Mutations in a minibinder designed against bacterial cytidine deaminase

Target, bacterial cytidine deaminase: MLEERQRLLVDMARDAIRTRYSAGRHHVGCALVTRSGRIYTGVHLECTIGRITVCAEAVAIGAAATAGDAASIAAIVAVRQQGPDDPEPRIVSPCGMCREMIADYAPDAEIIVPGPDGARIASVQTLLPERYSRS

Starting binder: ASLIAALRKYYGKKNPKLLKKLEDELGKNPKAFSSIIRFYKKTGNIDITIASIKTKLEAKGLIRRA

Predicted starting complex, target first:
């Protein structure tokens, strides 16, 4: 069961991808909010070379980083839009690469992910257990 | 309190030009802001509310990214 701040963040992610949906280019939107209350969004970047496709979370984190705000990320969510007229883009879990990025930039952030009643809150520690460390 | 009154208190002396843009866009398409208005009504959190409005307008090119 999501709090009002989390519900708003999901709506912001949905608005981001609805505004920019493009078949074969943009299907996933992301929104994050910082502890100071700032919001950053991103859409995924589908590429002809699939291995260089960029997740929406990476774009949103990049926007926060560019603004000098990446260290204060409090919550993040991504949603997938099925087509140009999808009335309710669905919450998706971050991919493995984005879990690594969240662990590096926002280890304490609430991650809104799919759950039995639609959505739930996860930590990156539960989504990326026994994370690789160089030490 | 109403969102318009809160925006006037927040921006009225500091940035009246931005305030007028925000008021105009809220009046033009209130459905586009319904979740934000609901969030403000239930929480009173003006900082997140303003950030959300600006994010939607910037994405549509209606105000410039600061």
């Amino acid at each position: 069961m999501l709090e009002e701040r989390q519900r708003l963040l999901v709506d912001m992610a949905r608005d981001a991808i609805r505004t920019r949906y493009s078949a074969g280019r943009h299907h996933v939107g992301c929104a994050l909010v910082t502890r100071s209350g700032r919001i950053y969004t991103g859409v995924h970047l589908e590429c002809t070379i699939g291995r260089i496709t960029v997740c929406a979370e990476a774009v949103a984190i990049g926007a926060a980083a560019t603004a000098g705000d990446a260290a204060s990320i409090a919550a993040i969510v991504a949603v997938r839009q099925q087509g140009p007229d999808d009335p309710e883009p669905r919450i998706v879990s971050p991919c493995g690469m984005c879990r690594e990025m969240i662990a590096d930039y926002a280890p304490d952030a609430e991650i809104i992910v799919p759950g039995p009643d639609g959505a739930r809150i996860a930590s990156v520690q539960t989504l990326l257990p026994e994370r690789y460390s160089r030490s | 309190a109403s969102l318009i009154a809160a925006l006037r208190k927040y921006y009225g002396k500091k940035n009246p030009k931005l305030l007028k843009k925000l008021e105009d866009e809220l009046g033009k398409n209130p459905k586009a802001f319904s979740s934000i208005i609901r969030f403000y009504k239930k929480t009173g959190n003006i900082d997140i509310t303003i950030a959300s409005i600006k994010t939607k307008l910037e994405a549509k090119g209606l105000i410039r990214r600061a």

All structures and changes in binding described here come from prediction, not from measurement.

(1) Mutating F to P at position 39 of the starting binder, which serves as the first template, is predicted to be severely damaging. Binder F39 lies in helix 3 and rests against E4, R5 and L8 on a helix of the target. The variant cannot be placed on the target with confidence. Proline removes the aromatic ring and lacks the backbone NH that a helix uses for hydrogen bonding, so both lost packing and a distorted helix may contribute. The template keeps F39.

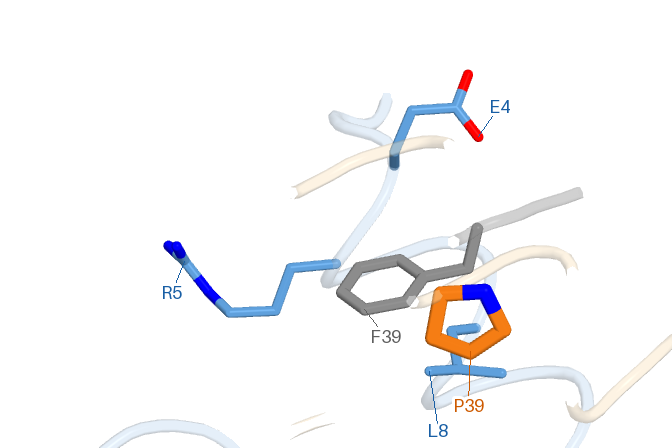
F to P at position 39, overlaid on the template's pose, with the old side chain in gray, the new one in orange and target E4, R5 and L8 in blue. Only one of the repeated predictions is pictured each time, with dashes for its possible hydrogen bonds; the text counts only contacts that most of the models share.

(2) K to Q at position 42 is also predicted to be highly damaging. In the template, this helix 3 lysine lies against target E4 and forms a salt bridge with it; with glutamine, no reliable complex emerges. Glutamine can hydrogen bond but carries no charge, which suggests that the starting binder depends on the attraction to E4. The lysine is retained.

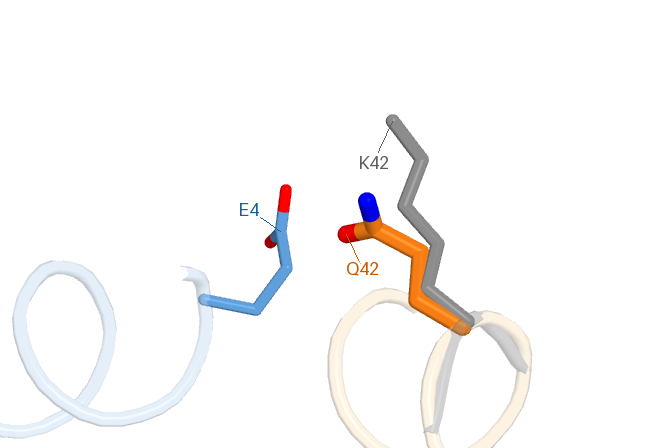
K to Q at position 42, overlaid on the template's pose beside target E4.

(3) For F to R at position 39, the predicted effect is severely damaging. The phenyl ring that covers target E4, R5 and L8 is gone, and the binding mode becomes uncertain. Although arginine could in principle pair with target E4, its charged tip is probably a poor neighbor for the positive R5 and the nonpolar L8. The template is unchanged.

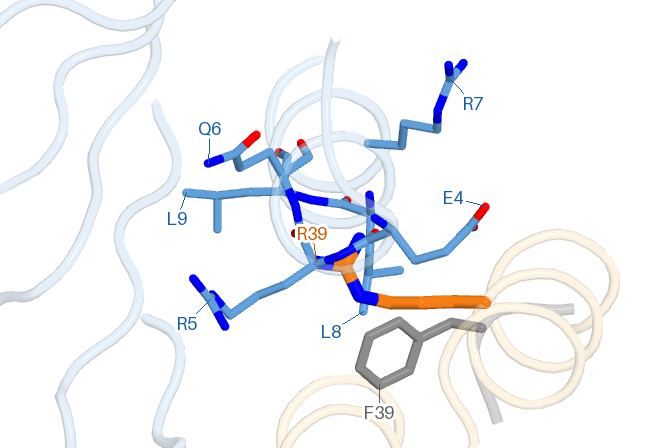
F to R at position 39, superimposed on the template's pose, with target residues E4 through L9.

(4) Three mutations made together, G to K at position 27, S to A at position 52 and K to L at position 54, are predicted to be strongly advantageous. Only position 52, in helix 4, touches the target consistently: serine meets target M12, whereas alanine meets both L8 and M12. Position 27 in helix 2 and position 54 in helix 4 have no lasting target contact before or after. Elsewhere, binder A51 comes to rest on target I39, and binder R38 now lies near the similarly charged target R7. A methyl group plausibly suits the nonpolar patch better than a hydroxyl, and the other two mutations may steady the binder's fold, but their contributions cannot be separated. This variant becomes the template.

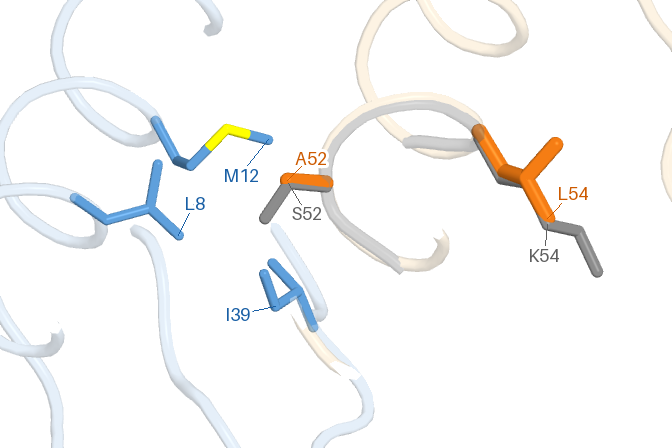
S to A at position 52 and K to L at position 54, with target L8, M12 and I39.

(5) I to E at position 48 is predicted to be damaging. The isoleucine, in helix 4, sits against target R5 and G37. Glutamate keeps the contact with G37 and forms a salt bridge with R5, but binder A51 loses touch with target I39, as does binder K56 with target M12. The new ion pair apparently fails to make up for looser packing along the helix, and I48 stays.

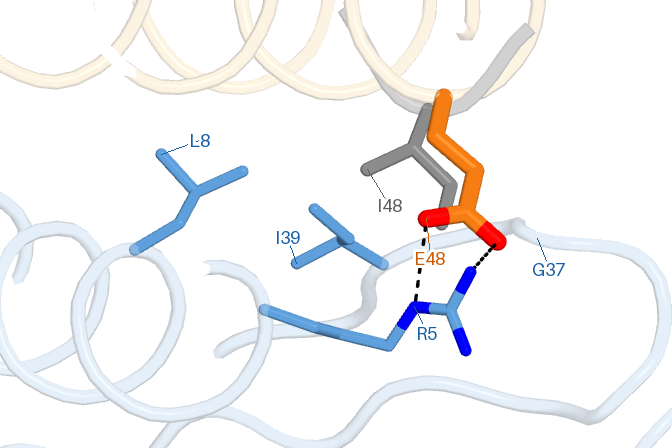
I to E at position 48, with target R5, L8, G37 and I39.

(6) Changing K to Y at position 60 is predicted to be tolerated, leaving binding about the same. The template's lysine forms a salt bridge with target D15 and a hydrogen bond to target T19. Tyrosine instead hydrogen bonds to D15 and lies against both residues. Binder I48 and A59 gain contacts with target V33 and T19, respectively, while binder T43 and K56 lose theirs with target E4 and M12. These exchanges seem to balance, and the mutation is not carried forward.

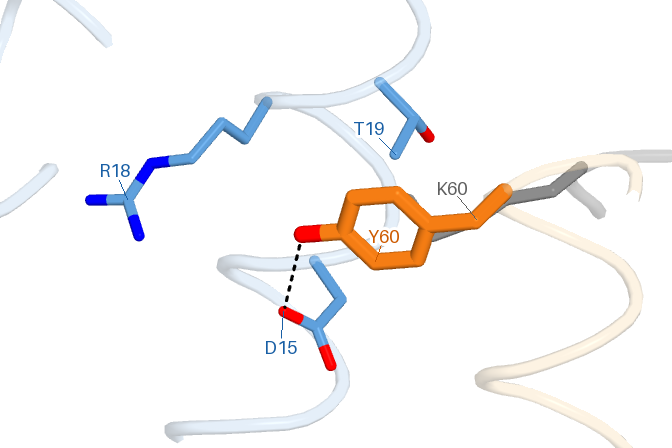
K to Y at position 60, with target D15, R18 and T19.

(7) The combination of I to E at position 36, F to L at position 39 and A to V at position 51 is predicted to be highly damaging. In the template, binder I36 only grazes target L8 and M12, binder F39 covers target E4, R5 and L8, and binder A51 meets target I39. The variant has no dependable placement. A charge beside a nonpolar patch, the loss of the ring and a branched side chain close to the target's strand could each be responsible, and this variant does not distinguish among them. None of the three is kept.

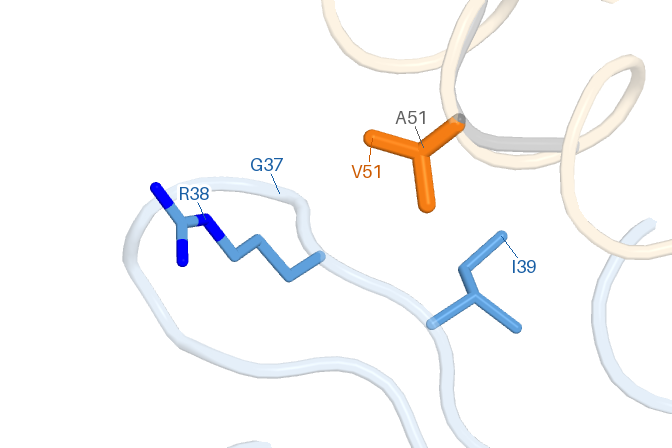
A to V at position 51, overlaid on the template's pose, with target G37, R38 and I39.

(8) F to W at position 39 is predicted to be severely damaging. Tryptophan is aromatic like the residue it replaces, yet the modelled complex is too uncertain to assign contacts. The larger indole may not fit where the phenyl ring lies among target E4, R5 and L8, so aromatic character alone appears insufficient. The template stands.

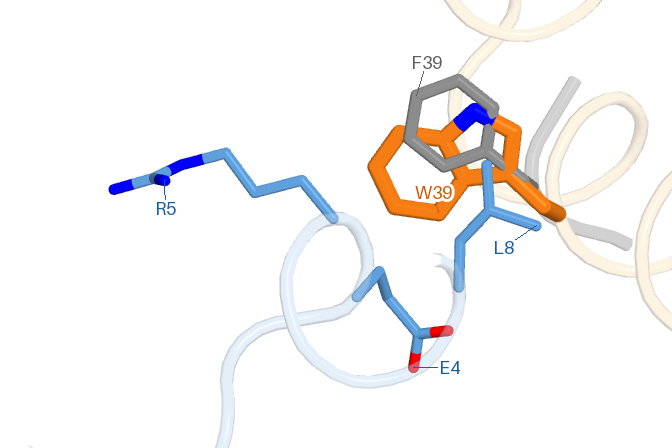
F to W at position 39, with target E4, R5 and L8.

(9) Prediction marks A to I at position 51 as strongly damaging. The alanine in helix 4 touches I39 on a strand of the target, and with isoleucine the binder finds no convincing position. There is probably too little room between helix and strand for a bulky, branched side chain. The valine in variant 7 may have had the same difficulty, although it was not tested alone. The mutation is discarded.

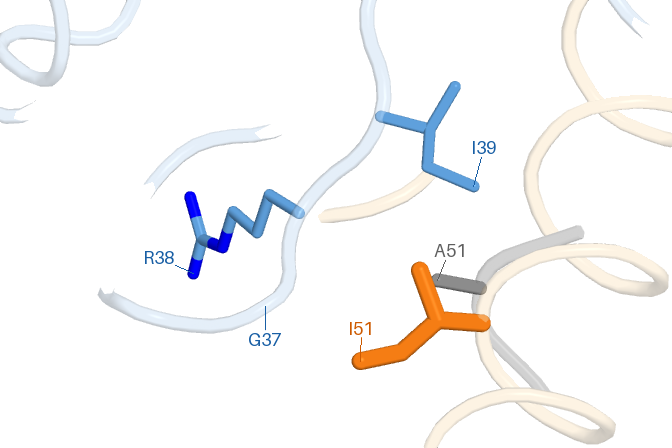
A to I at position 51, with target G37, R38 and I39.

(10) With F to I at position 39, the predicted effect is again severely damaging. No trustworthy arrangement replaces the ring's contacts with target E4, R5 and L8. Isoleucine is hydrophobic, but it is shorter than phenylalanine, branches near the backbone and has no flat face, which suggests that this site selects for shape as well as nonpolar character. Binder F39 is retained.

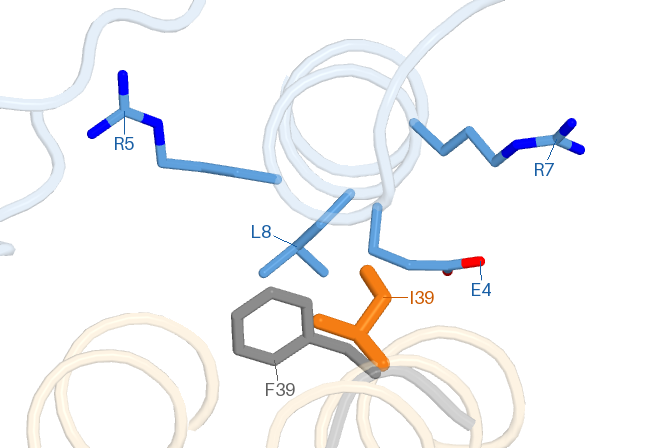
F to I at position 39, superimposed on the template's pose, with target E4, R5, R7 and L8.

(11) S to M at position 35 is predicted to be advantageous. The serine, in helix 3, touches target D11 and hydrogen bonds to it. Methionine gives up that bond but lies against both R7 and D11 of the target, and the neighboring binder I36 now settles onto target L8. Broader packing by the long, flexible side chain is likely worth more here than a hydrogen bond for which water can compete. This variant becomes the template.

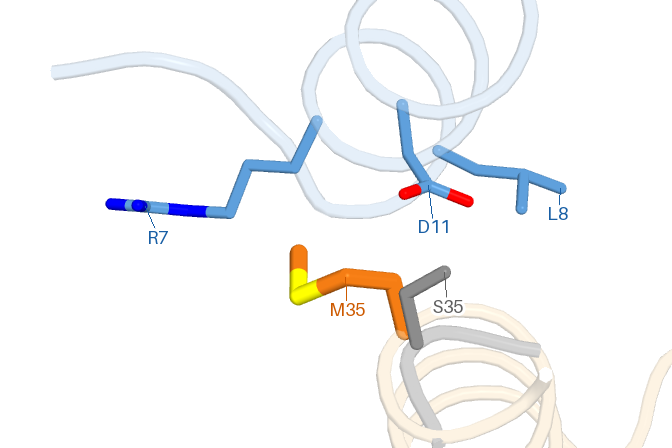
S to M at position 35, with target R7, L8 and D11.

(12) The mutation of A to S at position 51 is likewise predicted to be advantageous. Where alanine simply touches target I39, serine hydrogen bonds to the backbone of that residue and rests against target R38. Binder I48 also gains a contact with target V33. Serine seems small enough for the space that isoleucine could not occupy, while offering a polar partner to the strand's backbone. The mutation is adopted into the template.

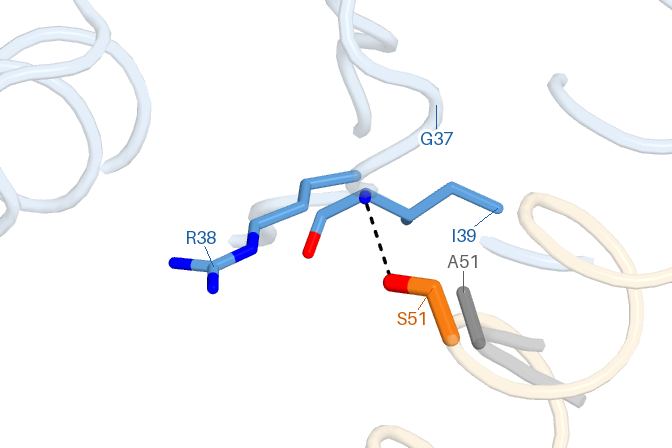
A to S at position 51, with target G37, R38 and I39.

(13) K to M at position 56 is predicted to be damaging. Both side chains reach from helix 4 to target M12 and D15, but only lysine forms a salt bridge with target D11. Other contacts shift as well: binder M35 leaves target R7, binder I36 moves from target L8 to M12, and the salt bridge to target E4 passes from binder R38 to binder K42. Binder T55 gains a hydrogen bond to the backbone of target I39. Loss of a positive charge beside two aspartates is the simplest explanation, though the rearrangement may contribute. The template keeps K56.

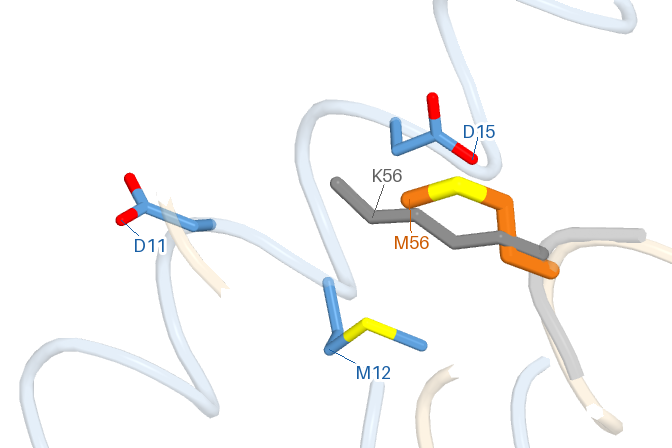
K to M at position 56, with target D11, M12 and D15.

(14) Mutating F to E at position 39 is predicted to be highly damaging. Without the ring against target E4, R5 and L8, the binder again has no well-defined place on the target. Glutamate might pair with target R5, but it would bring a negative charge near E4 and offer little to L8. As with arginine, charge appears to be no substitute for the fit of the ring. The variant is set aside.

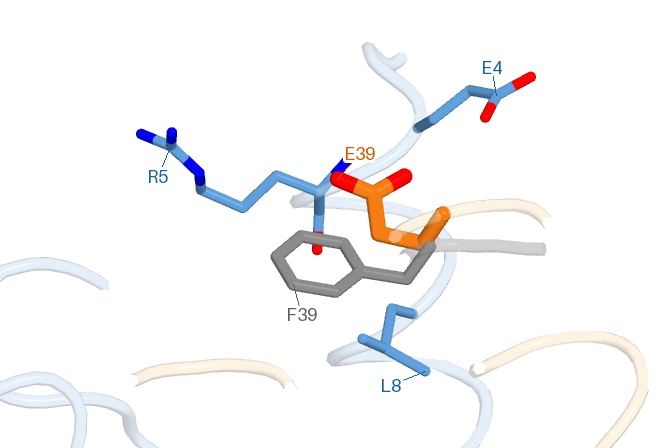
F to E at position 39, with target E4, R5 and L8.

(15) S to Y at position 51 is predicted to be severely damaging. The serine touches target R38 and bonds to the backbone of target I39, whereas the tyrosine variant yields no credible complex. Tyrosine also has a hydroxyl, but carries it at the far end of a large ring, and the result supports the inference that space here is tight. Binder S51 remains.

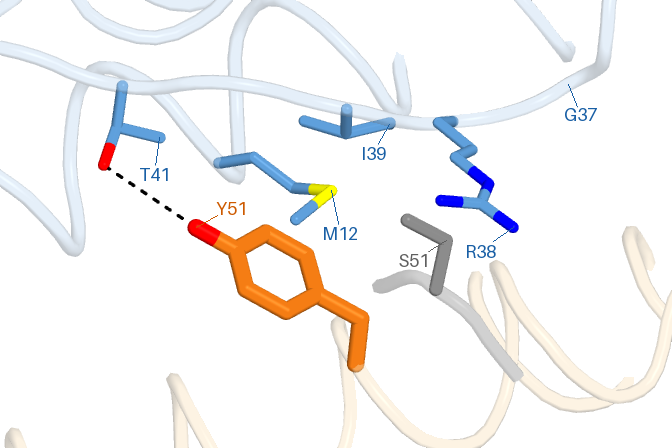
S to Y at position 51, with target M12, G37, R38, I39 and T41.

(16) R to L at position 38 of the binder is predicted to be tolerated, with essentially no change in binding. In the template, this helix 3 arginine forms a salt bridge with target E4 but also lies close to the positive target R7. Leucine makes no persistent contact with the target. Removing an attraction and a repulsion together may leave little net effect, and the template is left as it is.

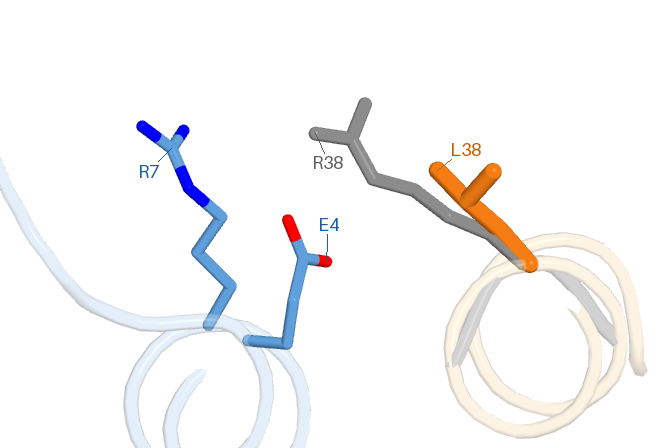
R to L at binder position 38, with target E4 and R7.

The best design overall is variant 12, which is predicted to bind far better than the starting binder and has a confidently modelled interface. It carries G to K at position 27, S to M at position 35, A to S at position 51, S to A at position 52 and K to L at position 54.

Final binder: ASLIAALRKYYGKKNPKLLKKLEDELKKNPKAFSMIIRFYKKTGNIDITISAILTKLEAKGLIRRA

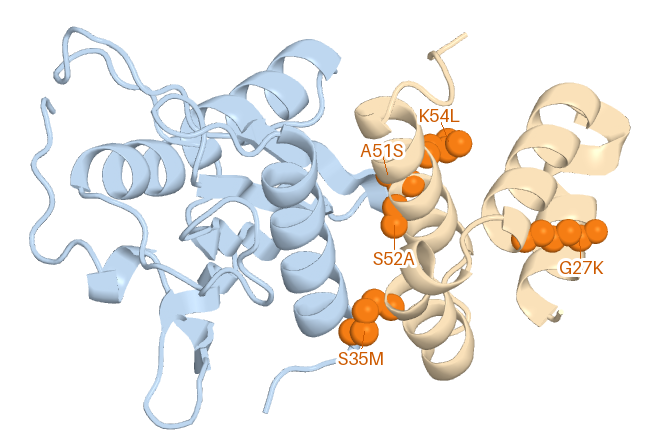
The whole final complex, with the target in pale blue, the binder in pale orange and the side chains that differ from the start as orange spheres.

Against this target, the predictions favor a binder whose helices 3 and 4 cover the nonpolar target residues L8 and M12 and bring lysines to the acidic residues around them. On helix 3, the clearest preference is for phenylalanine at position 39, against target E4, R5 and L8. Methionine is preferred to serine at position 35, where it spans target R7 and D11. Lysine is preferred to glutamine at position 42, beside target E4, although that comparison comes from the starting binder and the final model shows contact without the salt bridge.

On helix 4, the predictions favor nonpolar isoleucine at position 48, a small hydrogen-bonding serine at position 51 facing the backbone of target I39, and lysine at position 56 for target D11. Alanine at position 52 fits against target L8 and M12, but is supported only in company with the mutations at positions 27 and 54. Binder positions 38 and 60 appear more permissive, accepting leucine and tyrosine, respectively. The predictions argue against replacing binder F39, even with another hydrophobic or aromatic residue, adding a bulky side chain at position 51, removing the charge at position 42 or 56, and trading the isoleucine at position 48 for a salt-bridging glutamate.